The target was an NRDE family protein from a Bacteroidia bacterium.

Target sequence: MCTVTYVPLKSNSYILTQNRDEGYNRPHALSPKIYNQEGSSLLYPKDPVGNGTWMATSDNGLSACLLNGAFEKHKRNLPYDKSRGLILLDLFAYGNVPDFISDYKLNNIEPFTIIAIDKRNGGFEIAWDENILHSNKFSLDQHQIWSSSTLYSLSQKKERHQWYKDKIALGEMKHWDNAMQFHLQSNNNTENAILMKREHVGTVSVTSVKLSDETTEMKYLDLQNKEEIKVNLNTAVLNK

Starting nanobody (VHH), numbered sequentially rather than by an antibody scheme: EVQLVESGGGLVQAGGSLRLSCVASGINIEFFTMAWYRQPPGNERDWVATIGLKKIEYADSVKGRFTVSRDNAKNTLYLQMNSLEPEDTATYYCWDNMFEIWGQGTLVTVSS

A model of the two together, with the target as the first chain:
Amino acid sequence: MCTVTYVPLKSNSYILTQNRDEGYNRPHALSPKIYNQEGSSLLYPKDPVGNGTWMATSDNGLSACLLNGAFEKHKRNLPYDKSRGLILLDLFAYGNVPDFISDYKLNNIEPFTIIAIDKRNGGFEIAWDENILHSNKFSLDQHQIWSSSTLYSLSQKKERHQWYKDKIALGEMKHWDNAMQFHLQSNNNTENAILMKREHVGTVSVTSVKLSDETTEMKYLDLQNKEEIKVNLNTAVLNK
Amino acid sequence: EVQLVESGGGLVQAGGSLRLSCVASGINIEFFTMAWYRQPPGNERDWVATIGLKKIEYADSVKGRFTVSRDNAKNTLYLQMNSLEPEDTATYYCWDNMFEIWGQGTLVTVSS
Repeated sequence: MCTVTYVPLKSNSYILTQNRDEGYNRPHALSPKIYNQEGSSLLYPKDPVGNGTWMATSDNGLSACLLNGAFEKHKRNLPYDKSRGLILLDLFAYGNVPDFISDYKLNNIEPFTIIAIDKRNGGFEIAWDENILHSNKFSLDQHQIWSSSTLYSLSQKKERHQWYKDKIALGEMKHWDNAMQFHLQSNNNTENAILMKREHVGTVSVTSVKLSDETTEMKYLDLQNKEEIKVNLNTAVLNK
Repeated sequence: EVQLVESGGGLVQAGGSLRLSCVASGINIEFFTMAWYRQPPGNERDWVATIGLKKIEYADSVKGRFTVSRDNAKNTLYLQMNSLEPEDTATYYCWDNMFEIWGQGTLVTVSS
């Protein structure tokens, strides 16, 4: 997964959006559905290859998404013990990001980055580099952008940062439609655009979560299946 | 912010033709399902046509007479209306499915 934006809204609400950049030959994703687990409900699209996901949200104030790679492009050393998409779902089973960071055991797992937004504990960037699980908090009051180290060079990441900054300066990013439209921007160099198109890999979908005090909502645009999906959760925790 | 601005309405005689335009800003209409609705005087809004990512659909009352299209380079949705009847008199609205944004409407009056 390749480009993630976080947009703070009033009243501790936010928008979290991600492009899925994936090989065109990978089996197509399943559209977002609600999956019930003990004590909570999760909303996510499903990757049928590993039965995991790249982005999920829950009715208890947690949203998270997965980027491939940690800090730099890595060599793949197959086989790995567990898919990164299942590790993202395990985070939701913990339900507490600090406990996941301290207690979750990682061995023989491909490098990843998780962006987690926990209304109770804050925002976390969690990176596994094959040796160490790194974690950093980030401010939920500030706009944020991340991009995958496996697909984008440092200069390409800087370009994405500048494009995002320009849209923020215009006051556009506070609206859900504009936040989602940022992830659909193209240019003459489609290999480096936000809506990315390369020979074997490209943007196949855009997933956006808006979390407010009363609801958690997901909008999902599938560019391969040509589907538009809107799904809502009721947030049971926000009244207390 | 998404805005949809309709134009091209006016007075036309029965049997005539009009082309309506809906210019979009803040949304790239290429990626979204768009639609036309109409509101006859004193009535509720009725669905007219939908242009989706895969298919185009029309209400039975306009099939064969109306054509919806889009020009992605101009970010504009069109409704070509042929063989107009007095019953087609209405305010016509452009609509976006994903964000449920409406335009302000354009009035079409078909005289007998």

All structures and binding outcomes here were predicted by computer, and none was measured.

## Step 1: G26Y/N97E

The G26Y/N97E variant was predicted to engage the target less strongly than the starting design, which remained the baseline. In CDR1, G26 had grazed target N178 and Q181, while N97 in CDR3 had hydrogen-bonded to target E228 and, through its backbone, K230. The variant could not be placed reliably, but a glutamate beside E228 may have been repelled.

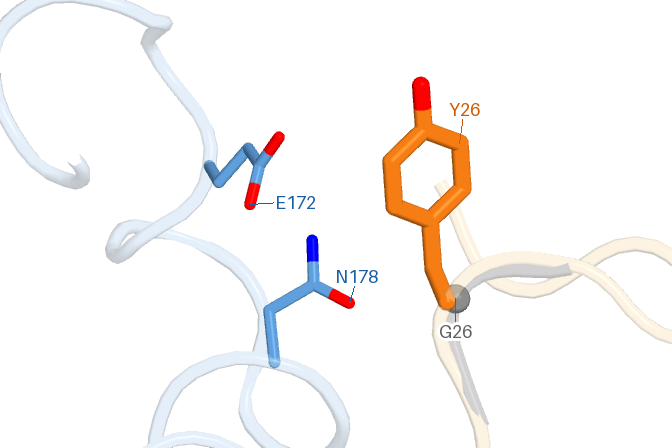
G26Y overlaid on the earlier pose near target E172 and N178, with the old residue gray, the new orange and the target's residues blue. The close-ups each come from a single predicted structure, whose polar contacts are dashed; some don't hold up in repeat predictions, and the text doesn't count them.

## Step 2: I27L

Relative to the baseline, I27L made the predicted interaction stronger, and it was kept. Either isomer at this CDR1 position only brushed target Q181, so the contacts did not explain the gain.

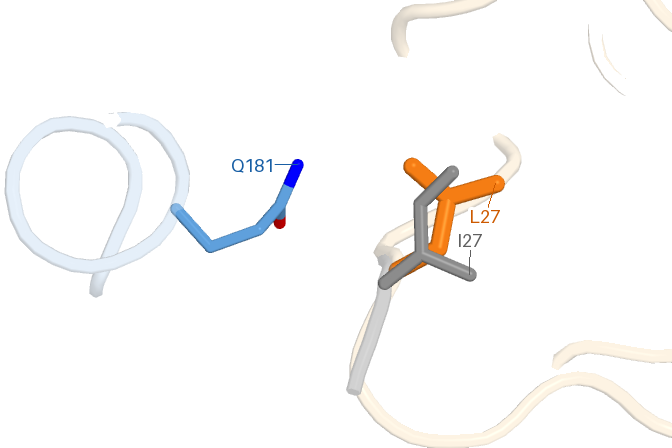
I27L beside target Q181.

## Step 3: M98F

When M98F was introduced, predicted binding was greatly weakened, and the edit was dropped. M98 in CDR3 had lain against target K219, E228 and K230, its backbone hydrogen-bonded to K219. No dependable pose emerged; perhaps a rigid ring fitted among those long side chains less readily than flexible methionine.

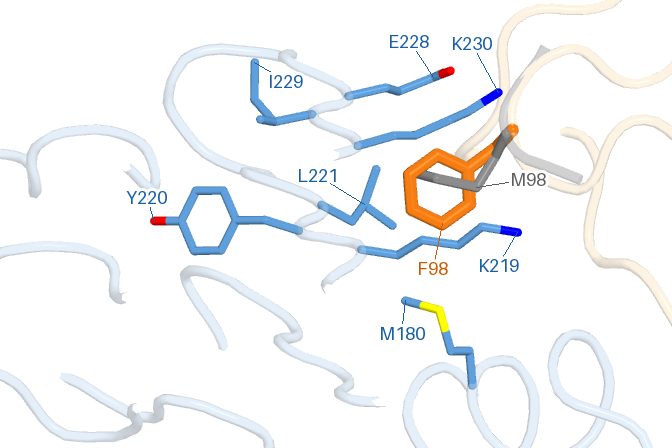
M98F among target M180, K219 to L221 and E228 to K230.

## Step 4: N28A/K54Y

N28A/K54Y fell far short of the baseline in the prediction and was discarded. N28 in CDR1 had made a backbone hydrogen bond to target Q181. K54 in CDR2 had rested on target K226 and hydrogen-bonded to the backbone of N225, a bond tyrosine might not reproduce. With two edits and an uncertain pose, neither could be singled out.

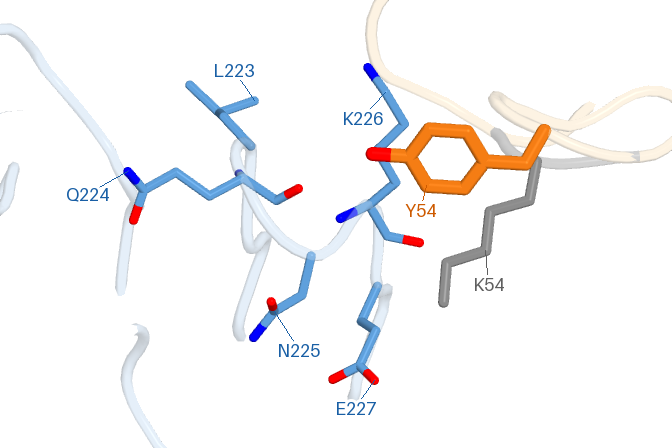
K54Y overlaid on the earlier pose, with target L223 to E227.

## Step 5: N97W

With N97W installed, the nanobody was predicted to be a superior binder and became the baseline. Tryptophan gave up the hydrogen bond to target E228 but kept the backbone bond to K230 and spread across E228, I229 and K230. Covering this strand with a broad ring probably outweighed both the missing bond and a lost contact between binder L53 and target E227.

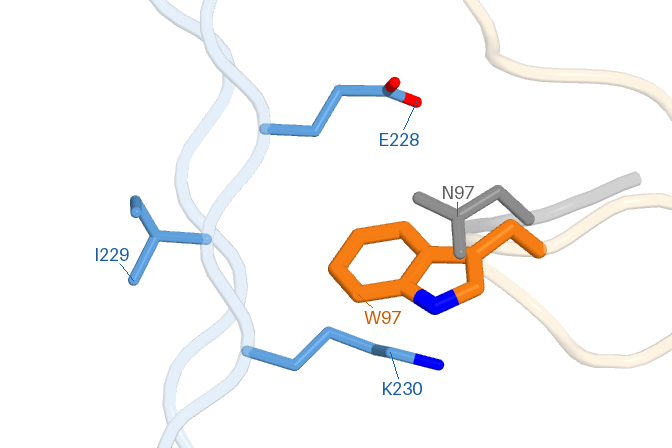
N97W against target E228, I229 and K230.

## Step 6: L27V/F99L

The L27V/F99L variant was modelled as engaging the target far less strongly than the baseline and was set aside. Binder L27 had scarcely reached target Q181, whereas F99 in CDR3 had nestled against W176, D177, M180 and K219. Leucine may have underfilled that site, although there was no trustworthy pose and L27V could have contributed.

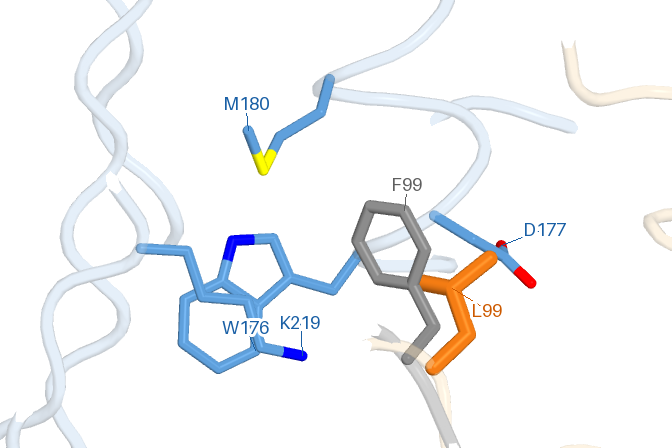
F99L overlaid on the earlier pose, with target W176, D177, M180 and K219.

## Step 7: F31Y/F32V

Compared with the baseline, F31Y/F32V made the computed interaction much weaker and was not kept. Both CDR1 phenylalanines had sat on target L184 and L221, with F31 also reaching L195 and L223. The new pose was uncertain, but either a hydroxyl among these leucines or the loss of a ring could have spoiled the hydrophobic fit.

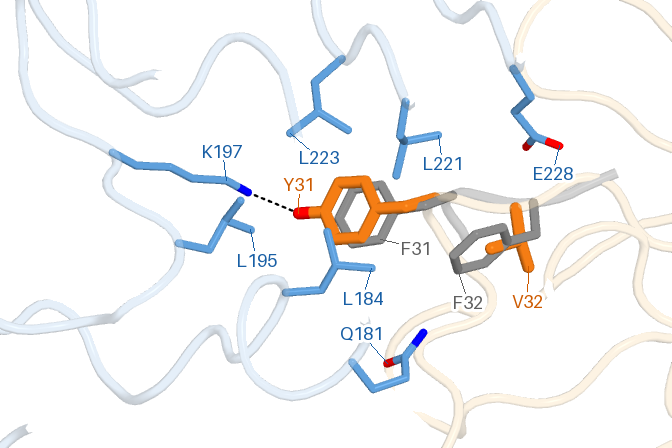
F31Y/F32V with target Q181, L184, L195, K197, L221, L223 and E228.

## Step 8: G26Y

When G26Y was introduced alone, predicted binding was essentially unchanged, so glycine stayed. Tyrosine skimmed target E172 as well as N178 and Q181, while binder W97 lost contact with target I229. This pointed to N97E as the liability in step 1, though the baseline had since changed.

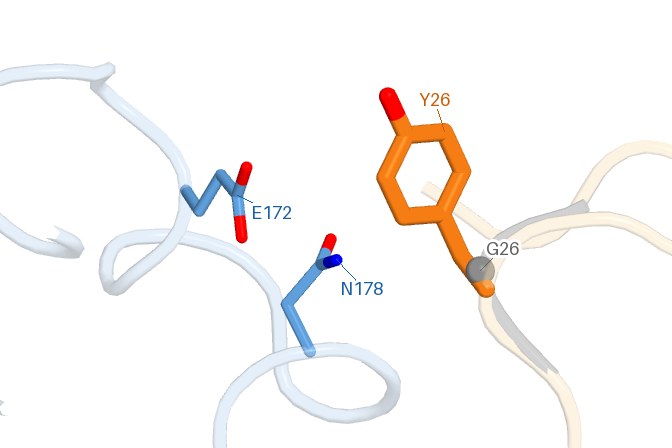
G26Y near target E172 and N178.

## Step 9: N28T/L53N

N28T/L53N outperformed the baseline in the prediction, and both edits were carried forward. Binder N28 had by then only glanced target Q181, whereas T28 hydrogen-bonded to it through both backbone and side chain. In CDR2, N53 kept leucine's contact with target K226 but not E228, and binder K54 gained a salt bridge to target E227. Either edit could have supplied the benefit.

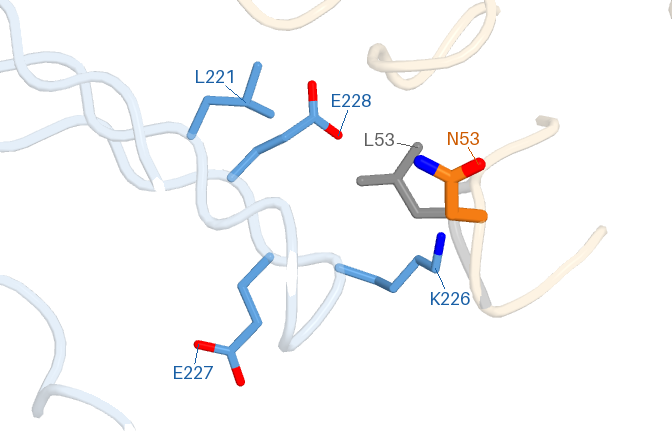
L53N with target L221, K226, E227 and E228.

## Step 10: G26D/E100Y

With G26D/E100Y installed, the nanobody was expected to be a far inferior binder, and the baseline stood. No convincing pose was found. Tyrosine could not replace the salt bridge from E100 in CDR3 to target K230, a plausible cost, though the new charge at binder position 26, near target N178 and Q181, may also have mattered.

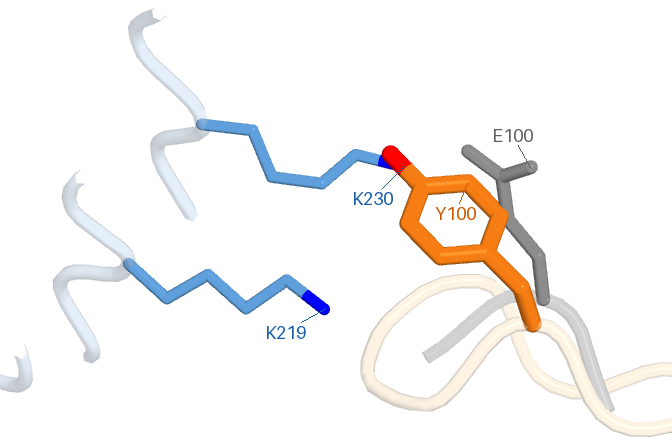
E100Y overlaid on the earlier pose, with target K219 and K230.

## Step 11: G26S/N53Q

The G26S/N53Q variant was predicted to engage the target more strongly than the baseline and replaced it. Like their predecessors, binder S26 only brushed target N178 and Q181, and binder Q53 leaned on target K226. The salt bridge from binder K54 to target E227 disappeared, so the contacts offered no reason for the improvement.

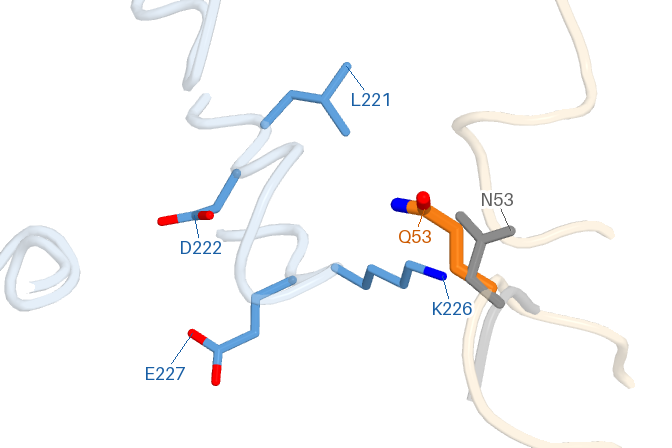
N53Q with target L221, D222, K226 and E227.

## Step 12: T28K/F32L

Relative to the baseline, T28K/F32L made the modelled interaction far weaker and was rejected. The edits removed the threonine hydroxyl bonded to target Q181 and the ring lying on target L184 and L221. Leucine, though hydrophobic, may have been too small a substitute, but the pose was unreliable and the two effects were inseparable.

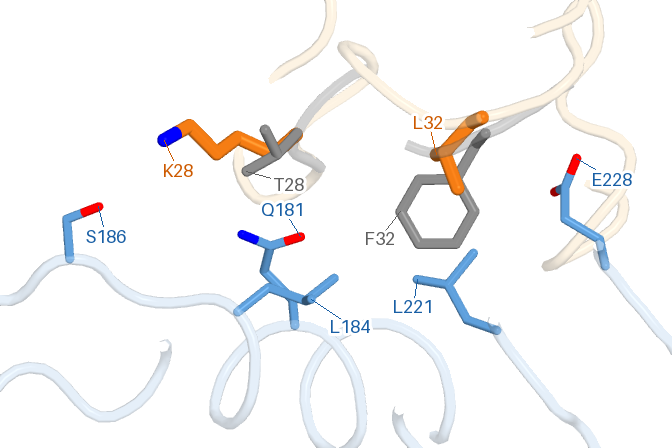
T28K/F32L overlaid on the earlier pose, with target Q181, L184, S186, L221 and E228.

## Step 13: L27I/W97N

When L27I/W97N restored two starting residues, predicted binding was sharply weakened, so L27 and W97 stayed. Binder I27 still hardly met target Q181. Binder N97 regained its hydrogen bond to target E228 but lost the ring's coverage of that strand. Binder F31 also parted from target L221, and binder F99 from target W176, suggesting that one or both of L27 and W97 had helped seat nearby residues.

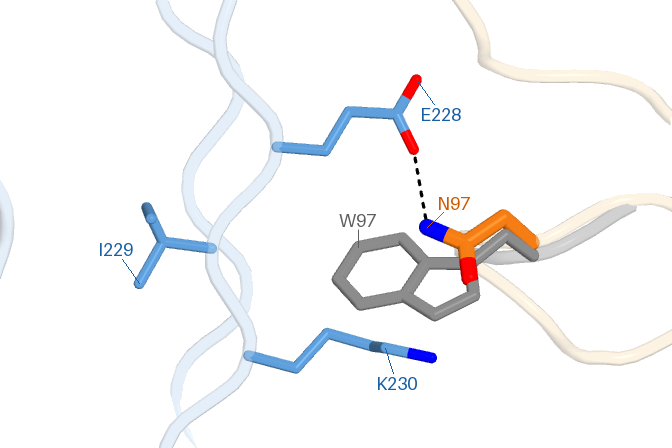
W97N with target E228, I229 and K230.

## Step 14: F31L/M98F

F31L/M98F underperformed the baseline by a wide predicted margin and was dropped. Of the target's leucine patch, binder L31 reached only L223. Binder F98 added contacts with target M180 and Y220, yet T28 lost its bonds to target Q181 and W97 its contact with target I229. As may have happened in step 3, the ring at position 98 possibly disturbed the wider fit.

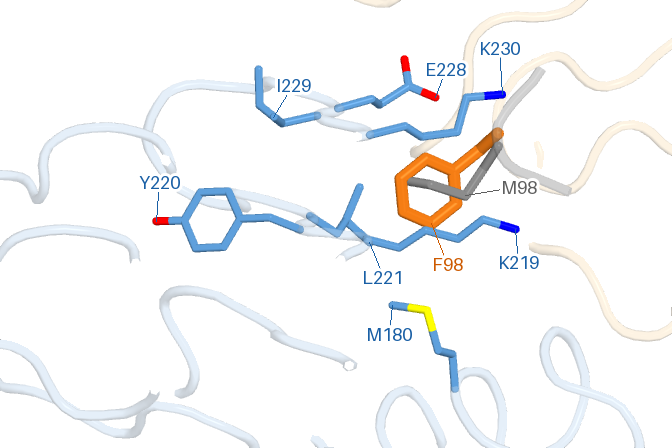
M98F with target M180, K219 to L221 and E228 to K230.

## Step 15: S26Q/F32Q

With S26Q/F32Q installed, the nanobody was computed to be a much poorer binder, and neither edit was retained. Binder S26 had been peripheral, whereas F32 had covered target L184 and L221. A polar amide facing those leucines seemed the likelier cause, though no reliable pose supported that reading.

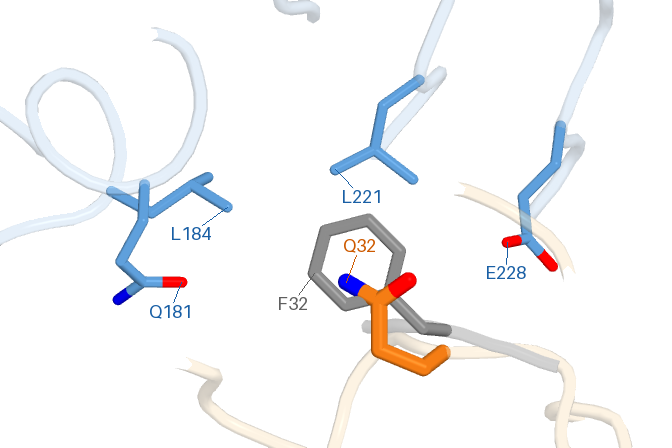
F32Q overlaid on the earlier pose, with target Q181, L184, L221 and E228.

## Step 16: T33H

The T33H variant was predicted to engage the target far less strongly than the baseline, so threonine stayed. T33 in CDR1 had held target E228 through backbone and side-chain hydrogen bonds. The variant's placement was uncertain, but the bulkier imidazole probably could not match the geometry of that small hydroxyl.

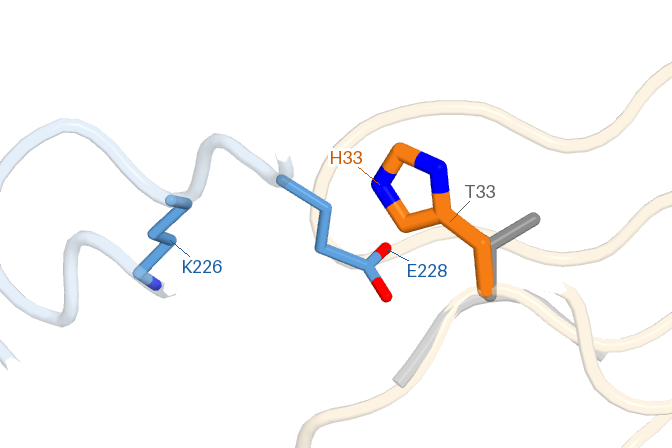
T33H overlaid on the earlier pose, with target K226 and E228.

## The final design and what the predictions favored

The best design came from step 11 and carried G26S/I27L/N28T/L53Q/N97W. It was predicted to bind far better than the start, with a confidently modelled interface.

Final sequence: EVQLVESGGGLVQAGGSLRLSCVASSLTIEFFTMAWYRQPPGNERDWVATIGQKKIEYADSVKGRFTVSRDNAKNTLYLQMNSLEPEDTATYYCWDWMFEIWGQGTLVTVSS

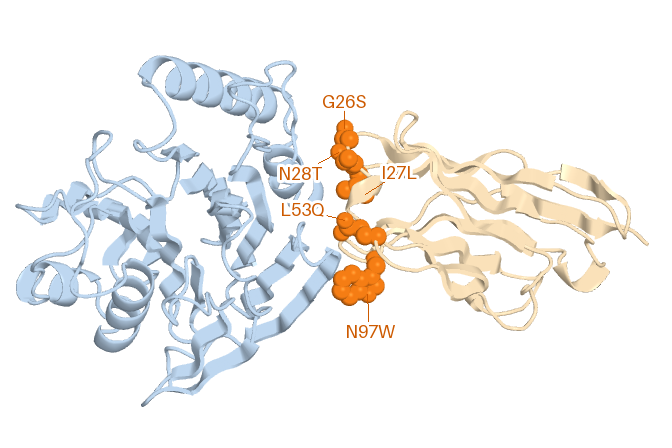
The final complex, with the target pale blue, the binder pale orange and side chains that differ from the start as orange spheres.

The predictions favored aromatic side chains at the heart of the interface: binder F31 and F32 on the target patch of L184, L195, L221 and L223, binder F99 against target W176, D177, M180 and K219, and binder W97 across target E228 to K230. Between the CDR3 rings, position 98 did better with flexible methionine than with phenylalanine.

Around this core, the favored binder residues were polar. T28 and T33 hydrogen-bonded to target Q181 and E228, respectively, K54 reached the backbone of target N225, and E100 paired with target K230. Binder positions 26 and 53 tolerated change, and leucine was preferred to isoleucine at 27 for no evident reason.

The predictions argued most directly against bulkier rings at binder positions 33 and 98. On the evidence of paired edits only, they also disfavored smaller or more polar replacements for the interface phenylalanines, an acid at 97, and the loss of T28, K54 or E100.